Student: The target is a DUF5329 domain-containing protein, and the site mixes lysines and arginines with leucines and a tyrosine, spread over helices and loops. How does an antibody Fv cover the greasy parts while satisfying the charges beside them?

The target sequence is: MKRLALVVLWFAASALAGPAPPPVVAREVAQLFTALEQSGCDFQRNGSWHTAAEASAHLRRKYDYLLKKGLVTSSERFIQLAASRSSLSGQPYHVRCGDAAPVESSTWFGRRLVEIRARAGALAH

The starting Fv is: VH: QVQLVQSGAEVKKPGASVKVSCKASGYIFTSYAMHWVRQAPGQGLEWMGRIFPDDGDTKYAPRLQDRVTMTRDTSTSTVYMELSSLRSEDTAVYYCARDHAYSDETEFYWGQGTTVTVSS VL: DVVMTQSPLSLPVTLGQPASISCKSSQSLLYGDPNDSLNWFQQRPGQSPRRLIYEASNRDSGVPDRFSGSGSGTDFTLKISRVEAEDVGVYYCMQDLDDHYTFGQGTRLEIK

Predicted complex (target, then binder):
Amino acid sequence: MKRLALVVLWFAASALAGPAPPPVVAREVAQLFTALEQSGCDFQRNGSWHTAAEASAHLRRKYDYLLKKGLVTSSERFIQLAASRSSLSGQPYHVRCGDAAPVESSTWFGRRLVEIRARAGALAH
Amino acid sequence: QVQLVQSGAEVKKPGASVKVSCKASGYIFTSYAMHWVRQAPGQGLEWMGRIFPDDGDTKYAPRLQDRVTMTRDTSTSTVYMELSSLRSEDTAVYYCARDHAYSDETEFYWGQGTTVTVSS
Amino acid sequence: DVVMTQSPLSLPVTLGQPASISCKSSQSLLYGDPNDSLNWFQQRPGQSPRRLIYEASNRDSGVPDRFSGSGSGTDFTLKISRVEAEDVGVYYCMQDLDDHYTFGQGTRLEIK
Repeated sequence: MKRLALVVLWFAASALAGPAPPPVVAREVAQLFTALEQSGCDFQRNGSWHTAAEASAHLRRKYDYLLKKGLVTSSERFIQLAASRSSLSGQPYHVRCGDAAPVESSTWFGRRLVEIRARAGALAH
Repeated sequence: QVQLVQSGAEVKKPGASVKVSCKASGYIFTSYAMHWVRQAPGQGLEWMGRIFPDDGDTKYAPRLQDRVTMTRDTSTSTVYMELSSLRSEDTAVYYCARDHAYSDETEFYWGQGTTVTVSS
Repeated sequence: DVVMTQSPLSLPVTLGQPASISCKSSQSLLYGDPNDSLNWFQQRPGQSPRRLIYEASNRDSGVPDRFSGSGSGTDFTLKISRVEAEDVGVYYCMQDLDDHYTFGQGTRLEIK
């Protein structure tokens, strides 16, 4: 019974769509998306500026693709592969918040990740 | 323009190894996974595995895992597939193929194929 | 492994008539919103494969609009609205749900 239940739970998890990242990575990436969506910043991709909501939708599609390929092995890897630069042009993505000068998206997300981890070290998630 | 150019045909004996190359051009080599797919005569397509050229990360089909090795050389934008302990059933055309769905691009590109013949 | 099963395996068709190829997976290919991890490839005689359809229903660049993909979950269909002579070849479905692709057996399309 217990061994059969464990096998069933494992197969039930496999019956859901796609693989999941490590639990810590899943939490950190979810918090990166929250930071993006609540930022009030604009996001530049391939020469055009997008709202935080538009950027979030685009980045979610890239995240889901990377998950399917088993490429999201860390939160840093997610930032590098999805949120840093165009795979078509090689040009970095940018973030502009209010009147501040634009920064590279990799830098912006990297800073958010540091903040997320600092909170995790101080408090439970 | 994207191009994948593979090394020439190979004839091998059972028990030998073969290493097929795939040279990429026209895109950012490190931004896309490269897959290897083979096709035995008169048979369907069989996925062998993939390499991600950025860090060299690999995943292999379980049936081939003990015999296949994929590597890359980023300085020449070239991916290699090596298959060891060859058997006659490894006779096939071997294709490299660039994955699209890591990025915003919509196209999947294939090399011209490399025929490997394994015979006594 | 995700098993991909195509039918029919041989499909003789009259020029100008429609053709339909079924592909079934052993598990759901729906991953994330809204995309099924299902691709269709065409291989003309003596040529490398060419992708026609990705994410179940999206045509690749340069693929004629007589090709269409449909279905979701475990059941998928490739349709050719009017078969032309250049459509002769073998058609494969392929799942890329995770980073272990598997192909269907292939459907050989021939002109009667």

Tutor: We can compare variants, bearing in mind that every structure and binding outcome here is a computer prediction, with nothing measured. Numbering runs sequentially along each chain. Binder residues are marked heavy or light, and the rest belong to the target.

Student: Round 1 is heavy F52Q/D104E/E105F. Heavy Phe52 rests against Leu71 and Leu81, heavy Asp104 hydrogen-bonds to His58, and heavy Glu105 lies on Leu88. What happens?

Tutor: Predicted affinity decreases, so the start remains the working design. The variant has no reliable modelled placement. Putting a polar amide against two leucines may be costly, but the three mutations cannot be separated.

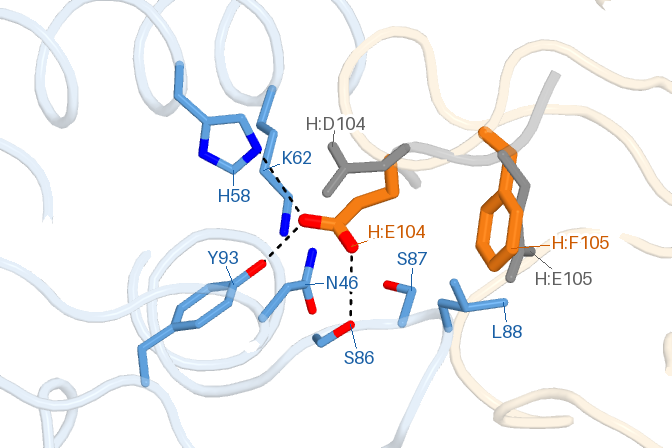
Heavy D104E/E105F near target Asn46, His58, Ser86 and Leu88, with old side chains gray, new ones orange and target residues blue. These views use one predicted model apiece and draw its polar contacts as dashes; the text counts only contacts that most of the models share.

Student: Round 2 pairs heavy D104E with light Y31F. The aspartate bonds to His58, and the tyrosine contacts Ala17, Gly18, Asp64, Leu67 and Lys68.

Tutor: This is a better predicted binder and becomes the working design. Heavy Glu104 hydrogen-bonds to Asn46 and Ser86 and leans on Leu88, while light Phe31 keeps the ring's contacts except Ala17. Glutamate's extra methylene plausibly brings new partners within reach, and the tyrosine hydroxyl looks dispensable, though either mutation could supply the gain.

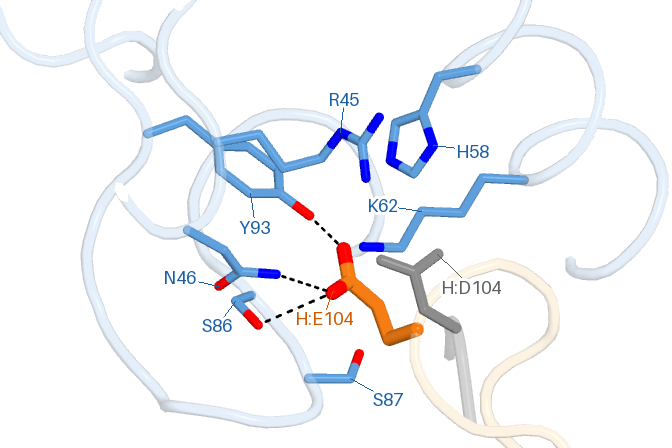
Heavy D104E with target Asn46, His58 and Ser86.

Student: In the working design, heavy Ser103 hydrogen-bonds to His58. What does heavy S103G do in round 3?

Tutor: It is predicted to be about neutral, and the serine stays. Glycine only grazes Arg45 and His58, so that hydrogen bond probably adds little, perhaps because water can replace it.

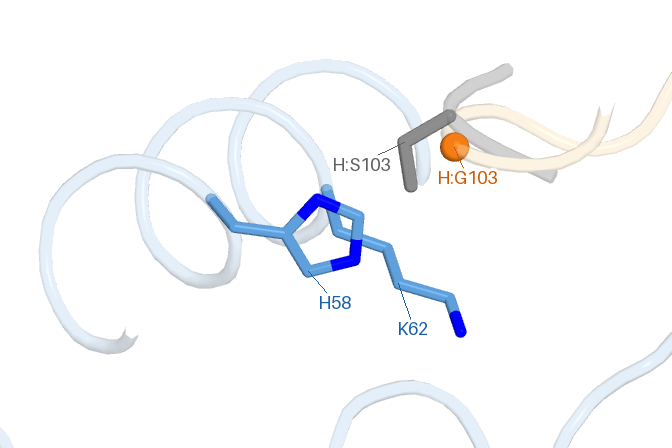
Heavy S103G beside target His58 and Lys62.

Student: Round 4 is heavy S31G/Y102K/S103G. Heavy Ser31 touches Ser87, heavy Tyr102 lies against Arg61 and Tyr65 and hydrogen-bonds to the arginine, and heavy Ser103 bonds to His58.

Tutor: Predicted binding is far weaker, with no dependable complex. Since heavy S103G alone is tolerated, suspicion falls on the other two. Lysine would replace an aromatic surface with a positive charge near Arg61, and glycine would remove the side chain beside Ser87.

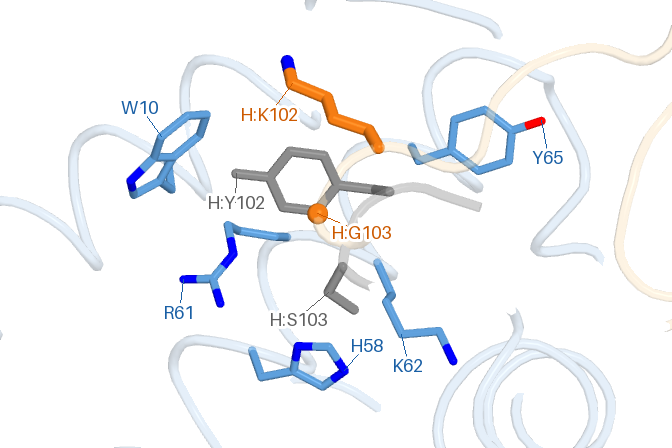
Heavy Y102K/S103G with target His58, Arg61, Lys62 and Tyr65.

Student: Round 5 combines heavy H100L with light D98L. The histidine contacts Tyr65, including a backbone hydrogen bond, while the aspartate just brushes Pro19 and Lys68.

Tutor: The pair is predicted to be strongly deleterious, and its contacts cannot be trusted. Leucine might disturb how the heavy CDR3 loop meets Tyr65, or losing an acid might reduce attraction to this basic site.

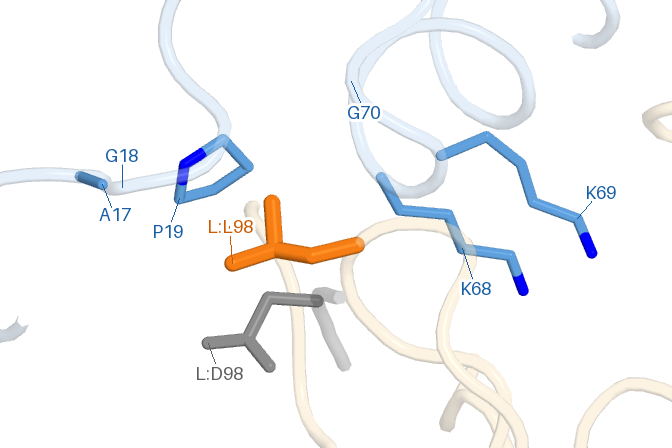
Light D98L near target Pro19, Lys68 and Lys69.

Student: Light Tyr101 makes only glancing contact with Lys69. How does light Y101R fare in round 6?

Tutor: It is predicted to bind much worse. No convincing arrangement emerges, but arginine would add positive charge near Lys68 and Lys69, so repulsion is plausible. The ring may also support the binder's own loops.

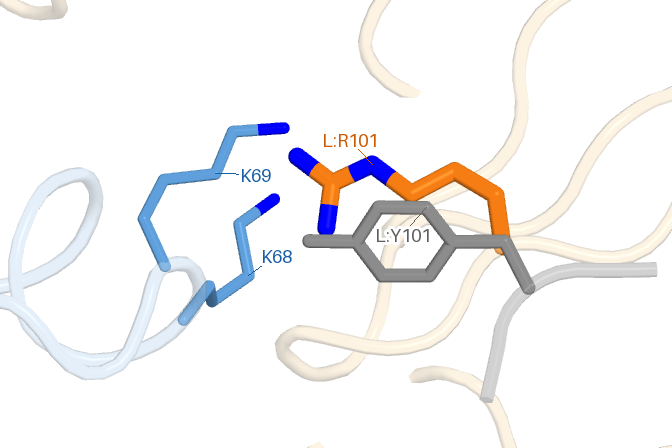
Light Y101R, laid onto the earlier design's pose, with target Lys68 and Lys69.

Student: Round 7 is heavy F52Y/S103V, changing the ring on Leu71 and Leu81 and the serine bonded to His58.

Tutor: Predicted affinity decreases sharply, leaving the geometry uncertain. A hydroxyl may fit poorly against the leucines, or branched valine may crowd its loop. Tolerating glycine at a position says little about room for something larger.

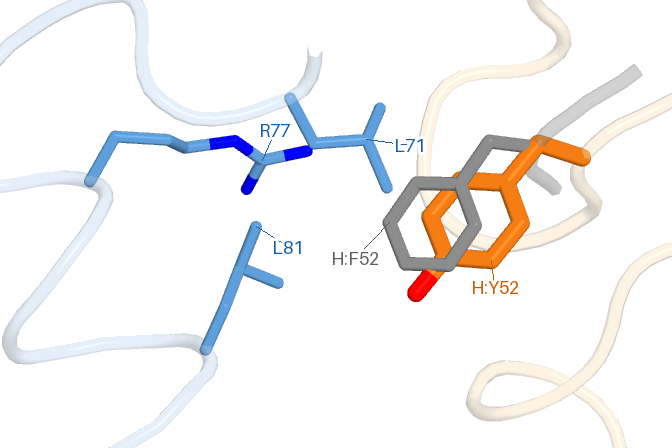
Heavy F52Y with target Leu71, Arg77 and Leu81.

Student: Round 8 joins heavy F52E to light D33G/D98Q. The phenylalanine covers those leucines, light Asp33 sits near the like-charged Asp64, and light Asp98 skims Pro19 and Lys68.

Tutor: The result is a far poorer predicted binder, without a trustworthy placement. Any relief of repulsion at Asp64 seems outweighed, possibly by the cost of bringing a carboxylate onto a hydrophobic patch.

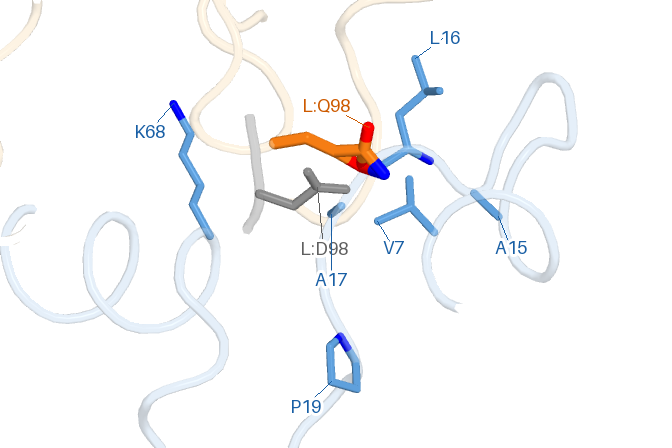
Light D98Q near target Ala17, Pro19 and Lys68.

Student: Round 9 changes only the serine against Ser87, with heavy S31N.

Tutor: Predicted binding is much weaker, and here one mutation is responsible. There are no reliable new contacts to inspect, but the space beside Ser87 may suit serine's particular size and shape.

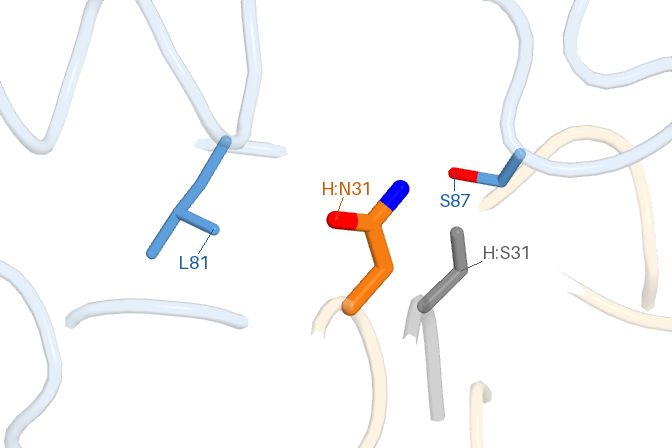
Heavy S31N with target Leu81 and Ser87.

Student: Round 10 has heavy S103R and light Y101A. The serine bonds to His58, and the tyrosine lightly touches Lys69.

Tutor: Together they are predicted to be highly deleterious, and no clear binding mode remains. Arginine could be repelled by Arg61 and Lys62. Alternatively, both replacements of light Tyr101 may suffer from losing the ring.

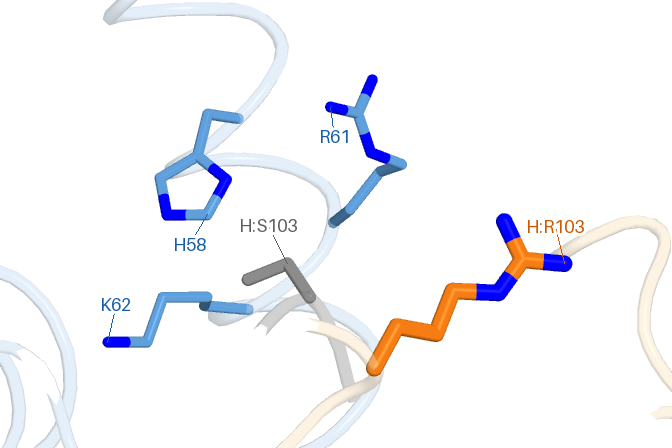
Heavy S103R near target His58, Arg61 and Lys62.

Student: Light Ser37 scarcely reaches Lys68. What about light S37D in round 11?

Tutor: It is predicted to bind worse. The aspartate does lie against Lys68 and form a salt bridge, but light Phe31 loses contact with Leu67. A charge must shed water to pair up, and the bridge may not repay both that cost and the lost packing.

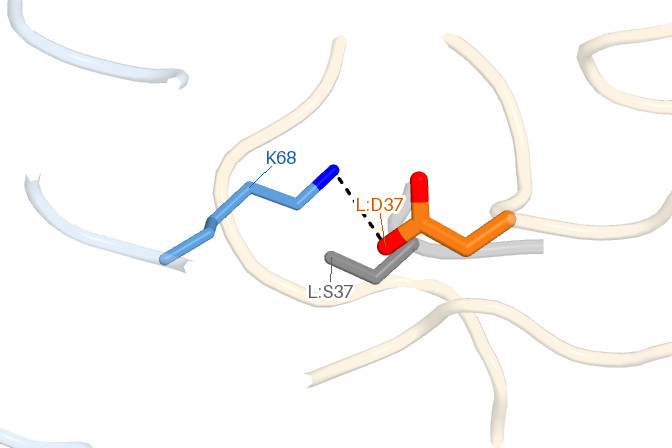
Light S37D beside target Lys68.

Student: Round 12 is heavy S31F/D99Y. The serine meets Ser87, and the aspartate forms a salt bridge with Lys69.

Tutor: Predicted affinity decreases greatly, so the working design is still that of round 2. With no credible complex, I can only infer that phenylalanine crowds Ser87, that Lys69 misses its charge partner, or both.

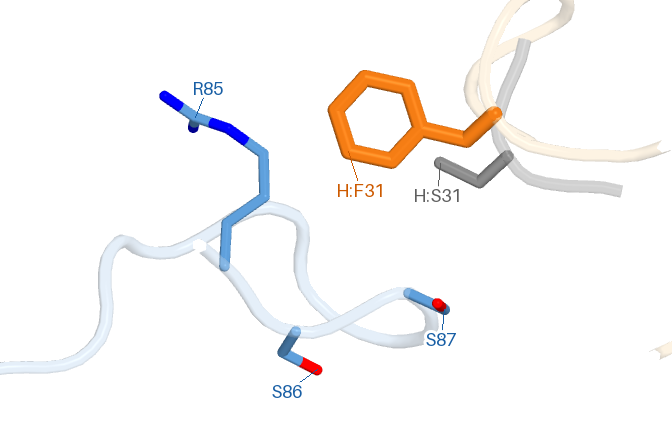
Heavy S31F, laid onto the earlier design's pose, with target Arg85, Ser86 and Ser87.

Student: Round 13 is heavy A33L. The alanine has no consistent contact with the target.

Tutor: Predicted affinity increases, and the mutation joins the working design. Heavy Leu33 nestles against Lys69 and Leu71. It probably fills space that alanine leaves empty, and the chemistry fits, since a lysine's stem offers hydrocarbon surface much as a leucine does.

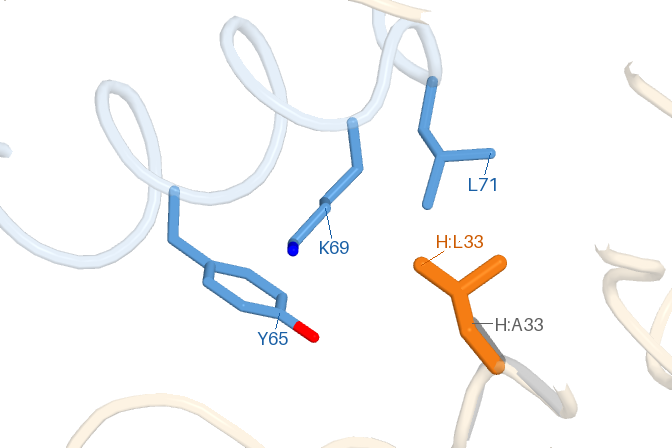
Heavy A33L with target Tyr65, Lys69 and Leu71.

Student: Round 14 is light P34S/D98Q/D99I. Light Pro34 and light Asp99 have no lasting target contact in the working design, and light Asp98 brushes Pro19 and Lys68.

Tutor: The set is predicted to be beneficial, and all three are carried forward. Their own contacts are faint: serine with Asp64, glutamine with Gly18, and isoleucine with Lys68, Lys69 and Gly70. Elsewhere, light Asp33 gains a backbone hydrogen bond to Asp64, light Leu97 settles against Lys68, and heavy Glu104 regains its bond to Asn46. The benefit may come from repositioned loops, with no single mutation earning the credit.

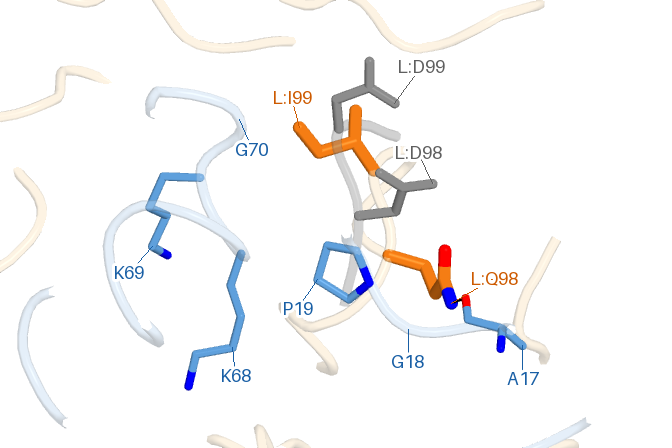
Light D98Q/D99I near target Gly18, Lys68, Lys69 and Gly70.

Student: Round 15 combines heavy S31G/F52E with light I99V. The serine touches Ser87, the phenylalanine covers Leu71 and Leu81, and the isoleucine skims Lys68 through Gly70.

Tutor: This variant is predicted to bind far worse. Heavy Glu52 keeps Leu71 and forms a salt bridge with Arg77, but loses Leu81. The glycine hardly meets Ser87, and the valine only grazes Lys68. Light Gln98 gains Pro19, while light Leu97 loses Lys68. Again, a new salt bridge apparently fails to make up for lost packing.

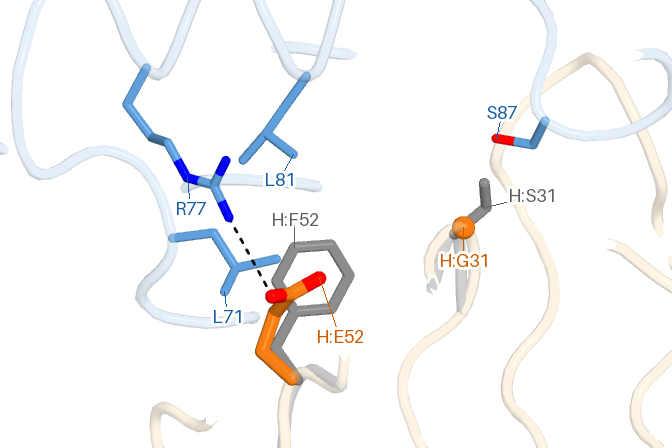
Heavy S31G/F52E with target Leu71, Arg77, Leu81 and Ser87.

Student: Round 16 pairs heavy D99W with light F31N. The aspartate bridges to Lys69, and the ring contacts Gly18, Pro19, Asp64, Leu67 and Lys68.

Tutor: Predicted binding is much weaker, so neither is kept. The tryptophan makes only slight contact with Tyr65 and Lys69, and the asparagine loses Leu67 and merely brushes the ring's other partners. Heavy Tyr102 trades packing against Arg61 for Ser87, and heavy Glu104 loses its bonds to Asn46 and Ser86. Light Asp96 gains a salt bridge to Lys68, but removing a charge pair and a ring together seems to unsettle the wider interface.

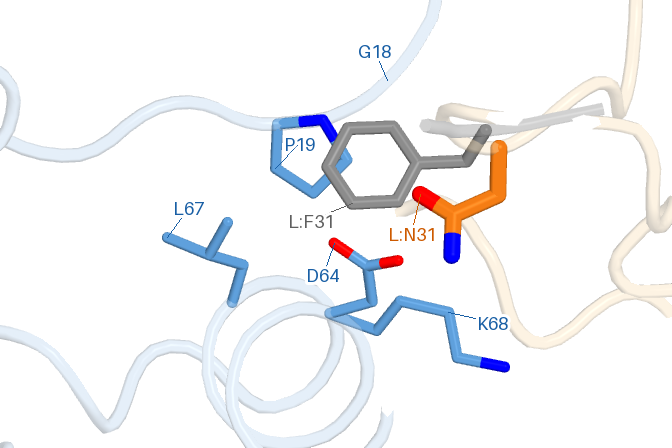
Light F31N with target Gly18, Pro19, Asp64, Leu67 and Lys68.

Student: Which design comes out best overall?

Tutor: The working design from round 14, a far better predicted binder than the start, with a confidently modelled interface. It carries heavy A33L/D104E and light Y31F/P34S/D98Q/D99I.

Its sequence is: VH: QVQLVQSGAEVKKPGASVKVSCKASGYIFTSYLMHWVRQAPGQGLEWMGRIFPDDGDTKYAPRLQDRVTMTRDTSTSTVYMELSSLRSEDTAVYYCARDHAYSEETEFYWGQGTTVTVSS VL: DVVMTQSPLSLPVTLGQPASISCKSSQSLLFGDSNDSLNWFQQRPGQSPRRLIYEASNRDSGVPDRFSGSGSGTDFTLKISRVEAEDVGVYYCMQDLQIHYTFGQGTRLEIK

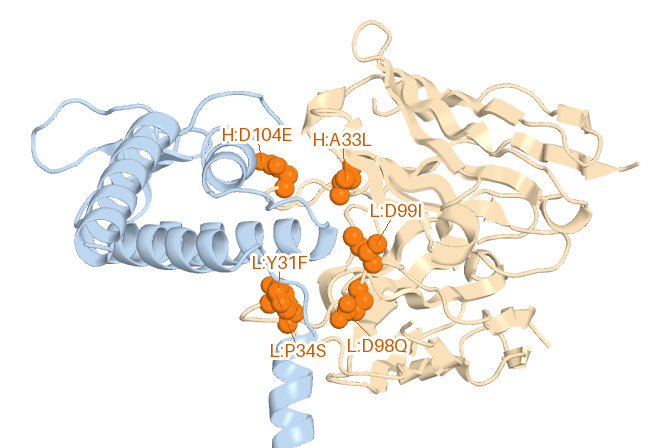
The whole final complex, with the target pale blue, the binder pale orange and side chains that differ from the start as orange spheres.

Student: So what does this target want from a binder?

Tutor: The predictions favor hydrophobic packing bordered by well-placed acids. Heavy Leu33 and heavy Phe52 cover the patch formed by Lys69, Leu71 and Leu81. Aromatic rings also suit light 31, against Leu67 and Lys68, and heavy 102, against Arg61, Lys62 and Tyr65. Among the acids, heavy Asp54 and heavy Asp55 pair with Arg77, heavy Asp99 and light Asp96 with Lys69, and light Glu55 with Lys68, while heavy Glu104 reaches Asn46 and Ser86.

They also favor keeping serine at heavy 31 beside Ser87, along with light Ser37 and light Tyr101, which hydrogen-bond to Lys68, the latter to its backbone. Each of these has a single mutation that lowers predicted affinity. Mostly from combined mutations, the predictions argue against polar replacements for the packing rings, bulky residues at heavy 99, and positive charge near the target's lysines and arginines. Even on this basic surface, they disfavor an extra salt bridge that comes at the expense of packing.